# Mutational analysis of a minibinder against a GrpB family protein

The target is a GrpB family protein from the Terrabacteria group.

Target sequence: MPTDFFVRINHIGSTSVPNIWAKNIVDILLEVKDYCAMERVKGLLLDHGWRCMNETKKRASFNKGYTDAGFADRVFHLHLRLYGDCDELYFCDYLRRHPEIARDYERLKLSLWKKFEHNRDGYTEAKTDFIKKYTKLGKSEFTGTDRYPKS

Starting binder sequence: MSEEKKKDKIEILKSFLKLLRKEVSKMGPDEIAPGYYSPAYATALMLYGIFMPPPKNKGKLIEIISKNNMSKKELEEIIKIFEDRLKEME

All structures and binding effects described here are predicted by computation, and none has been measured experimentally.

(1) Ser66→Asn alters a helix 3 residue whose backbone hydrogen-bonds to target Arg74. The variant ranks level with the starting design, which remains the reference, the design that each variant is built on and compared with. Asn66 only grazes target Ala72, Asp73 and Arg74, suggesting a peripheral site.

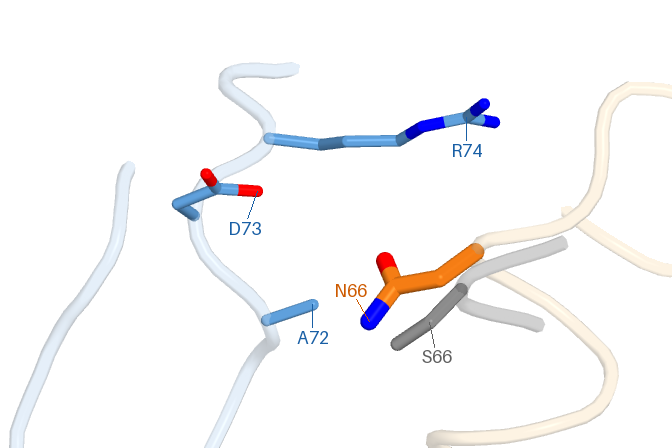
Ser66→Asn beside target Ala72, Asp73 and Arg74, with the old side chain gray, the new one orange and target residues blue. These views use one predicted model apiece and draw its polar contacts as dashes; a bond that most other predictions lack is treated as absent in the text.

(2) Ile12→Val shortens a helix 1 side chain nestled among target Phe5, Phe6, Val41 and Leu44. Computed binding goes down. No reliable model of the complex emerges, but valine, one carbon smaller, probably underfills this hydrophobic pocket.

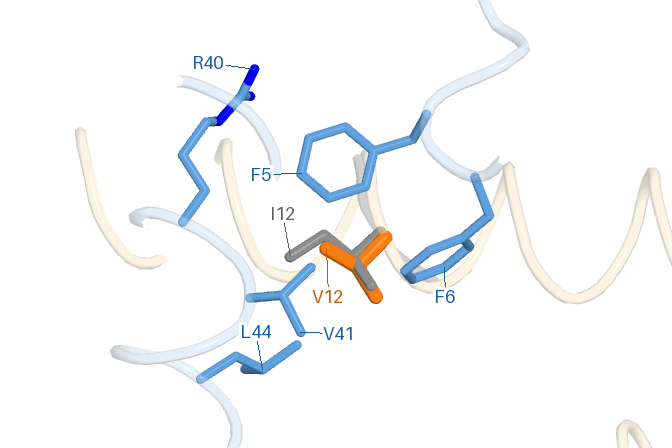
Ile12→Val among target Phe5, Phe6, Val41 and Leu44.

(3) Thr43→Val + Ser66→Asp changes a helix 2 residue that brushes target Ile9, along with the serine bonded through its backbone to target Arg74. The ranking hardly moves, and neither mutation is kept. Val43 still only brushes Ile9. Asp66 forms a salt bridge with Arg74, while binder Tyr41 loses its hydrogen bond to that arginine, so gain and loss may cancel.

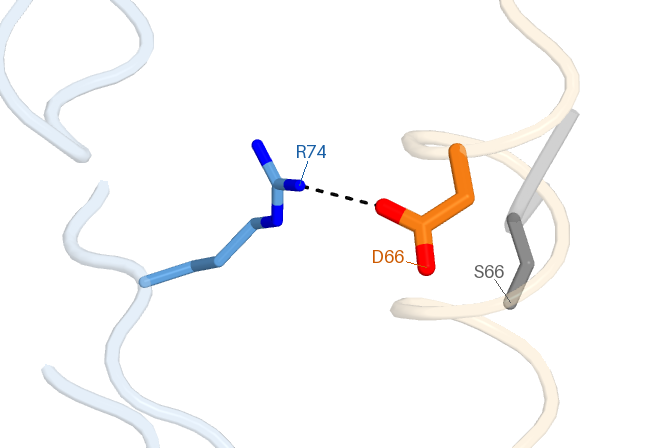
Ser66→Asp beside target Arg74, with the old binder superimposed on the new pose.

(4) Lys18→Met + Tyr36→Gly replaces a helix 1 lysine lightly touching target Thr3 and Asp4, and a loop tyrosine lightly touching target His11 and Arg96. This variant ranks higher and becomes the reference. Met18 rests on Thr3, and the Gly36 backbone hydrogen-bonds to His11 and Arg96, replacing a bond from binder Gly35 to His11. Glycine's flexibility may let the loop settle closer, although this comparison cannot separate the two mutations.

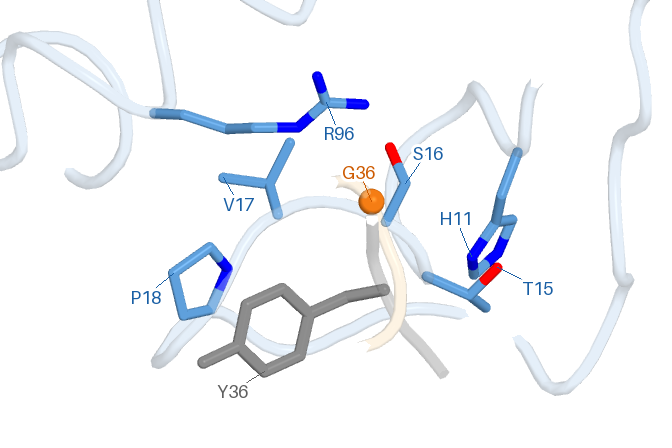
Tyr36→Gly near target His11, Thr15, Ser16 and Arg96.

(5) Met46→Lys affects helix 2, where methionine lies against target Ile9, Ile28, Trp50 and Leu78. The mutation is predicted to destabilize the complex severely. The binder can no longer be placed with confidence, plausibly because burying a charge among these nonpolar side chains is costly.

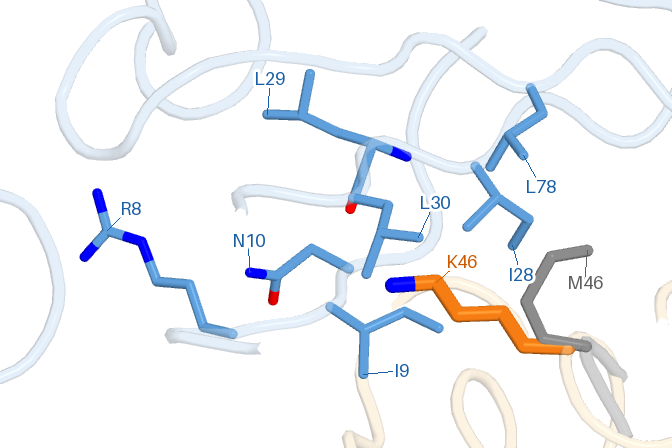
Met46→Lys, overlaid on the earlier design's pose, near target Ile9, Ile28, Leu30 and Leu78.

(6) Thr43→Val now appears alone, at the threonine that skims target Ile9. Computed binding is essentially unchanged, and threonine stays. Valine makes fuller contact with Ile9, but exchanging a hydroxyl for a methyl group seems to matter little here.

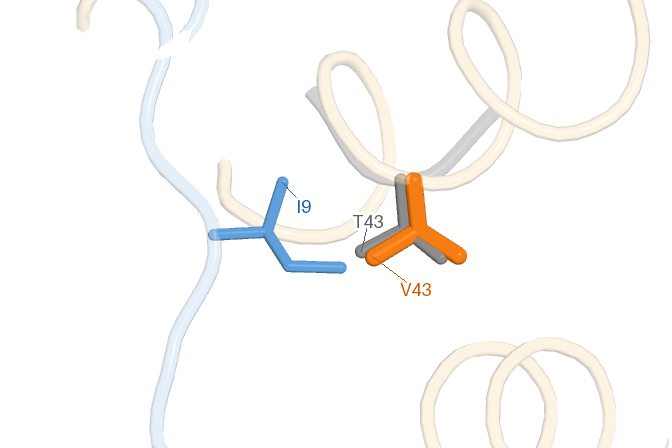
Thr43→Val next to target Ile9.

(7) Glu11→Asp + Met18→Lys + Ser66→Asn involves a helix 1 glutamate that lies on target Phe5 and pairs with target Arg40, the methionine on target Thr3, and the serine now just reaching target Arg74. The combination is predicted to stabilize the complex, and all three mutations are carried forward. Asp11 keeps both interactions, Lys18 has no lasting contact, and Asn66 grazes target Asp73 and Arg74. Binder Lys5 also gains packing against target Asp47. These small shifts single out no cause, though Met18 appears dispensable.

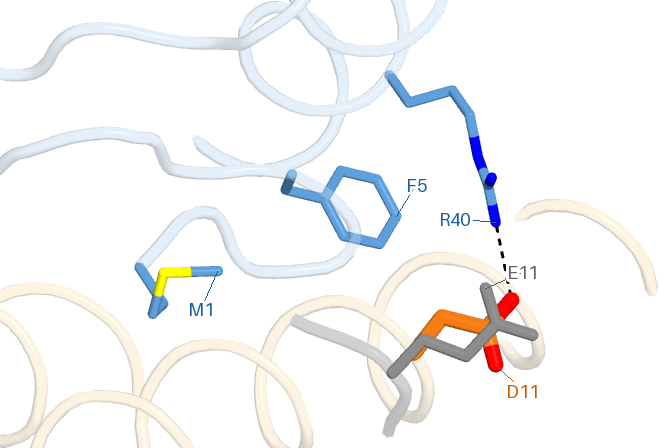
Glu11→Asp with target Met1, Phe5 and Arg40.

(8) Ile12→Val recurs in the new reference, where isoleucine still meets target Phe5, Phe6, Val41 and Leu44. The variant ranks far lower. Valine retains Phe5 and Leu44 but loses Phe6 and Val41, supporting the inference that the pocket needs isoleucine's extra reach.

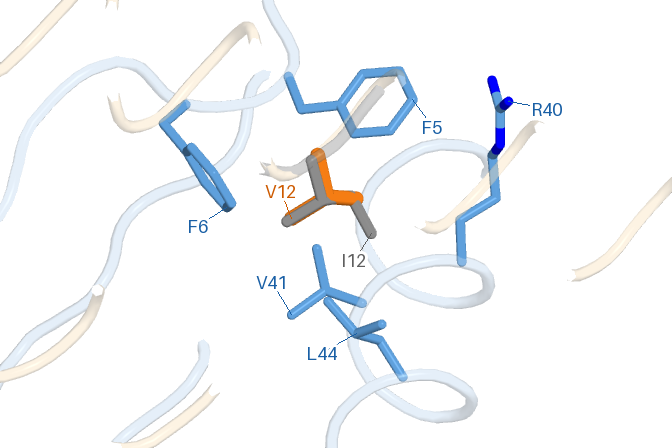
Ile12→Val with target Phe5, Phe6, Arg40, Val41 and Leu44.

(9) Phe16→Gln exchanges a helix 1 ring resting on target Phe6 and Ile9 for a polar amide. Computed binding drops sharply. Gln16 keeps only Phe6, the binder shifts, and its Asp8 and Asp11 lose packing against target Arg40 and Phe5, respectively. The ring probably helps seat the whole helix.

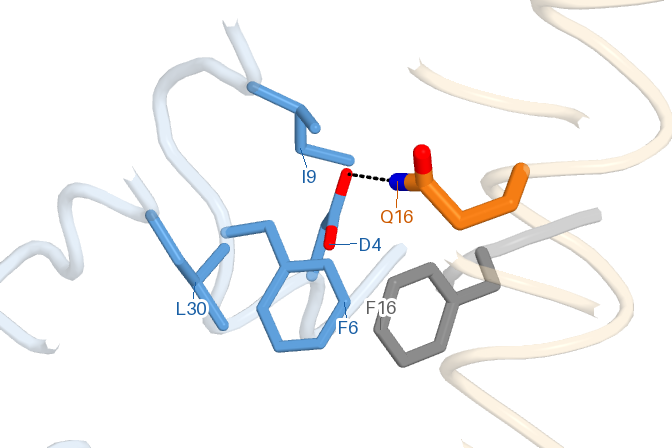
Phe16→Gln near target Asp4, Phe6, Ile9 and Leu30.

(10) Ser15→Ile enlarges a helix 1 residue lying against target Phe5 and Phe6. Strong destabilization of the complex is predicted. Isoleucine additionally reaches target Thr3 and Asp4, but binder Asp11 parts from Phe5 and binder Ile12 from target Val41. The branched side chain may wedge its neighbors away from the surface.

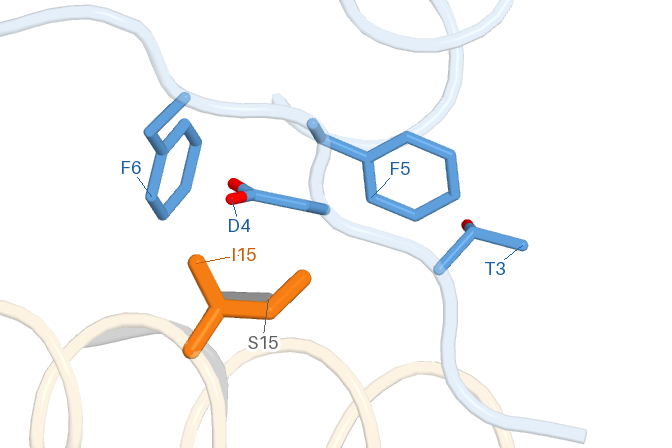
Ser15→Ile alongside target Thr3, Asp4, Phe5 and Phe6.

(11) Tyr37→Glu changes a loop residue that leans on target Arg96. Computed binding goes up, making this the reference. Glu37 still lies against Arg96, while binder Lys18 gains contact with target Asp4 and binder Leu61 with target Phe76. A negative charge beside arginine is plausibly favorable, although no salt bridge between them is modelled.

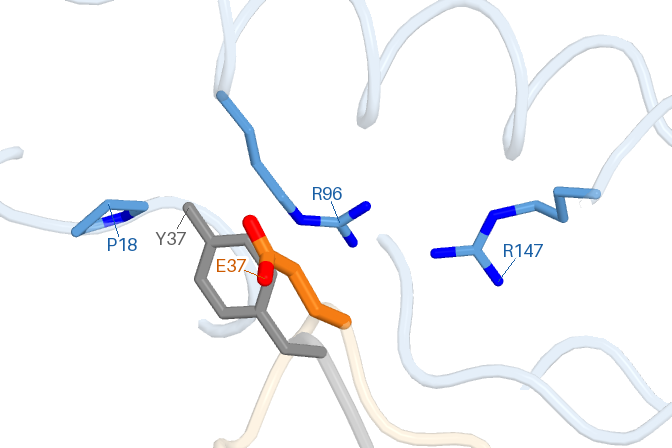
Tyr37→Glu near target Pro18, Arg96 and Arg147.

(12) Ile50→Val + Ile65→Arg alters a helix 2 isoleucine touching target Leu44, Leu45 and Trp50, and a helix 3 isoleucine touching target Val26 and Phe76. The pair ranks much lower than the reference. Val50 reaches only Leu44, and Arg65 merely skims target Arg74 and Phe76. Lost hydrophobic packing at either site could be responsible, perhaps compounded by repulsion between the arginines.

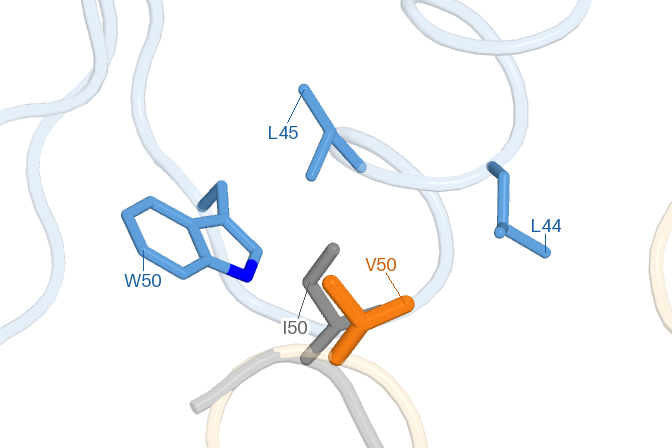
Ile50→Val with target Leu44, Leu45 and Trp50.

(13) Lys5→Glu + Ile12→Val + Gly36→Lys changes the helix 1 lysine salt-bridged to target Asp47, the pocket isoleucine, and the glycine bonded to target His11 and Arg96. Computed binding falls steeply, and the binder's placement becomes uncertain. Ile12→Val was unfavorable alone and may suffice as an explanation. Charge repulsion at Asp47 and a less flexible loop are possible additional costs.

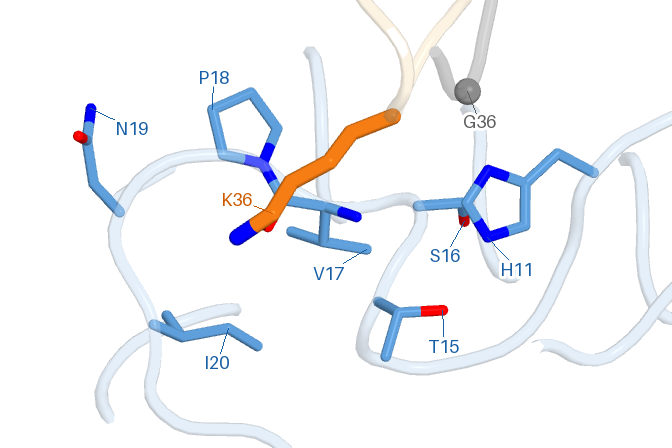
Gly36→Lys near target His11, Thr15, Ser16 and Pro18.

(14) Lys18→Ser + Phe51→Asn replaces the lysine now salt-bridged to target Asp4 and a helix 2 ring covering target Leu44. Together they are predicted to destabilize the complex greatly. Neither new residue holds a persistent contact. Binder Ile12 also loses target Val41, and binder Ser15 its hydrogen bond to the backbone of target Phe5. Since position 18 earlier accommodated methionine, the missing ring is the likelier cause, but it is not isolated.

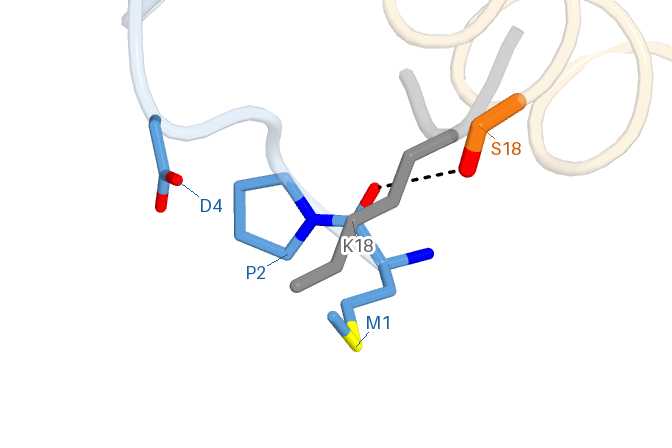
Lys18→Ser beside target Met1, Pro2 and Asp4.

(15) Lys9→Ala + Asp11→Leu + Phe51→Asn removes a helix 1 lysine that lies along target Leu44 and hydrogen-bonds to target His48, the aspartate engaging target Phe5 and Arg40, and the ring on Leu44. The result ranks far lower. Ala9 and Asn51 make only glancing contacts, while Leu11 meets target Met1 and Phe5 but cannot form the salt bridge. Uncovering Leu44 and losing polar partners probably both contribute.

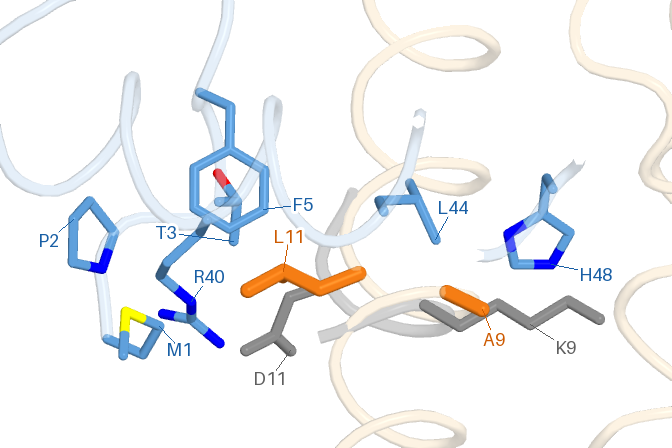
Asp11→Leu and Lys9→Ala with target Met1, Phe5, Arg40, Leu44 and His48.

(16) Lys9→Ala + Leu45→Trp + Ile65→Val affects the lysine on target Leu44 and His48, a helix 2 leucine on target Phe76, and the isoleucine on target Val26 and Phe76. Computed binding declines. Trp45 spreads across target Val26, Arg74 and Phe76, but Ala9 and Val65 scarcely reach the target, and binder Leu61 loses Phe76. Whatever tryptophan adds apparently fails to offset these losses.

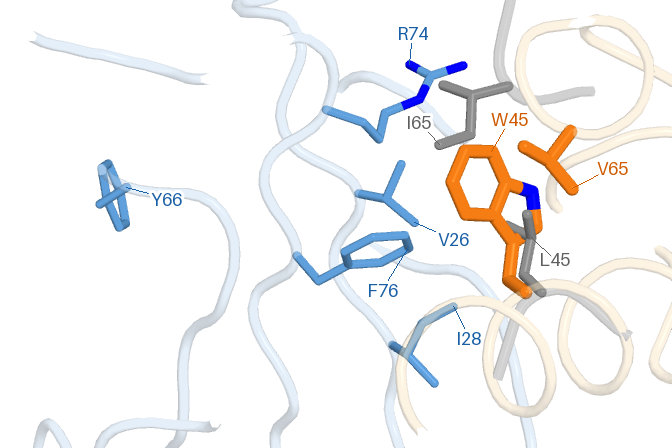
Leu45→Trp and Ile65→Val near target Val26, Ile28, Tyr66, Arg74 and Phe76.

(17) Lys7→Trp + Thr43→Phe substitutes aromatic rings for a helix 1 lysine near the like-charged target Arg40 and the threonine now packed against target Ile9. The prediction is a large destabilization, with no dependable bound arrangement. Position 43 accepts threonine or the similarly sized valine, so phenylalanine may be too bulky, though a cost from Trp7 cannot be excluded.

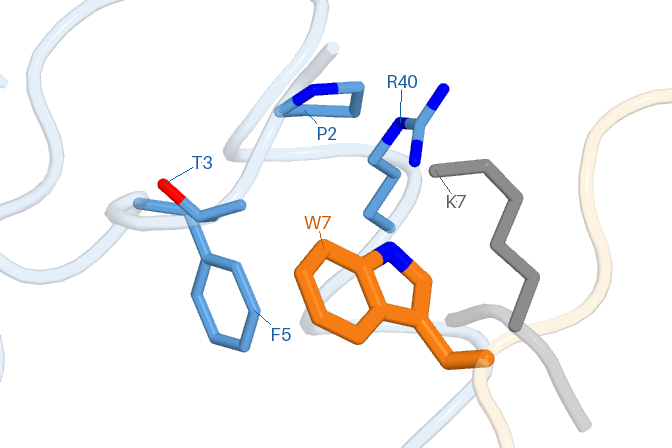
Lys7→Trp near target Pro2, Thr3, Phe5 and Arg40.

(18) Leu45→Phe + Ile62→Asp changes the leucine on target Phe76 and a helix 3 isoleucine with no sustained target contact. This variant ranks much lower. Phe45 touches target Val26, Arg74 and Phe76, Asp62 grazes target Phe71, and binder Leu61 again loses Phe76. A ring at position 45 may crowd Leu61, or aspartate may disturb the binder's own helix packing. The contacts do not settle which.

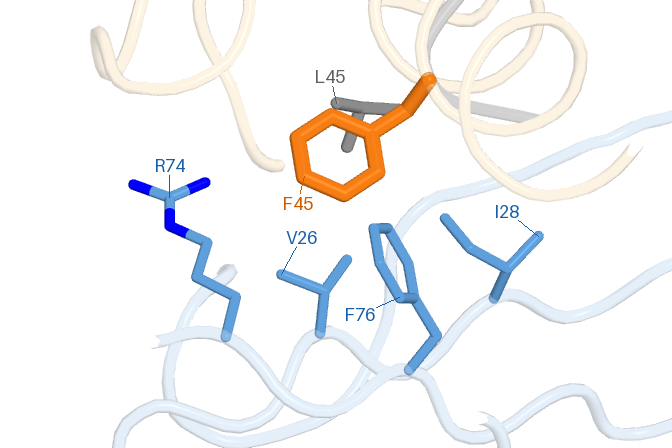
Leu45→Phe with target Val26, Ile28, Arg74 and Phe76.

The best design overall is variant 11, which carries Glu11→Asp + Tyr36→Gly + Tyr37→Glu + Ser66→Asn. It ranks far higher than the starting design, and its interface is predicted with confidence.

Final binder sequence: MSEEKKKDKIDILKSFLKLLRKEVSKMGPDEIAPGGESPAYATALMLYGIFMPPPKNKGKLIEIINKNNMSKKELEEIIKIFEDRLKEME

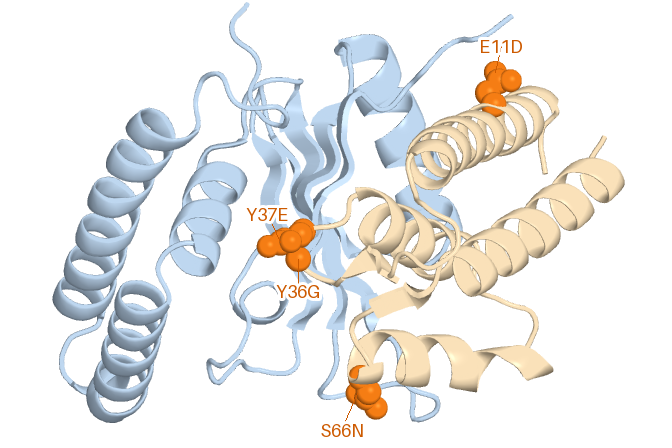
The final complex, with the target pale blue, the binder pale orange and side chains that differ from the start as orange spheres.

Against this target, the predictions favor closely fitted hydrophobic side chains at the center of the interface. The evidence is clearest for binder Ile12 in the pocket of target Phe5, Phe6, Val41 and Leu44, binder Phe16 on target Phe6 and Ile9, and binder Met46 against target Ile28, Trp50 and Leu78, with a small serine at binder position 15. Combined mutations suggest that binder Ile50, Phe51 and Ile65 should also stay large and nonpolar, and position 43 compact.

At the rim, the predictions favor binder Glu37 beside target Arg96 and, less directly, a flexible Gly36 whose backbone meets target His11 and Arg96. The best design also pairs binder Asp8 and Asp11 with target Arg40, and binder Lys5, Lys9 and Lys18 with target Asp47, His48 and Asp4, respectively. Binder position 66 tolerates several small polar residues. The models disfavor shortening the central side chains, making them polar or charged, and adding bulk that gains contacts at its neighbors' expense.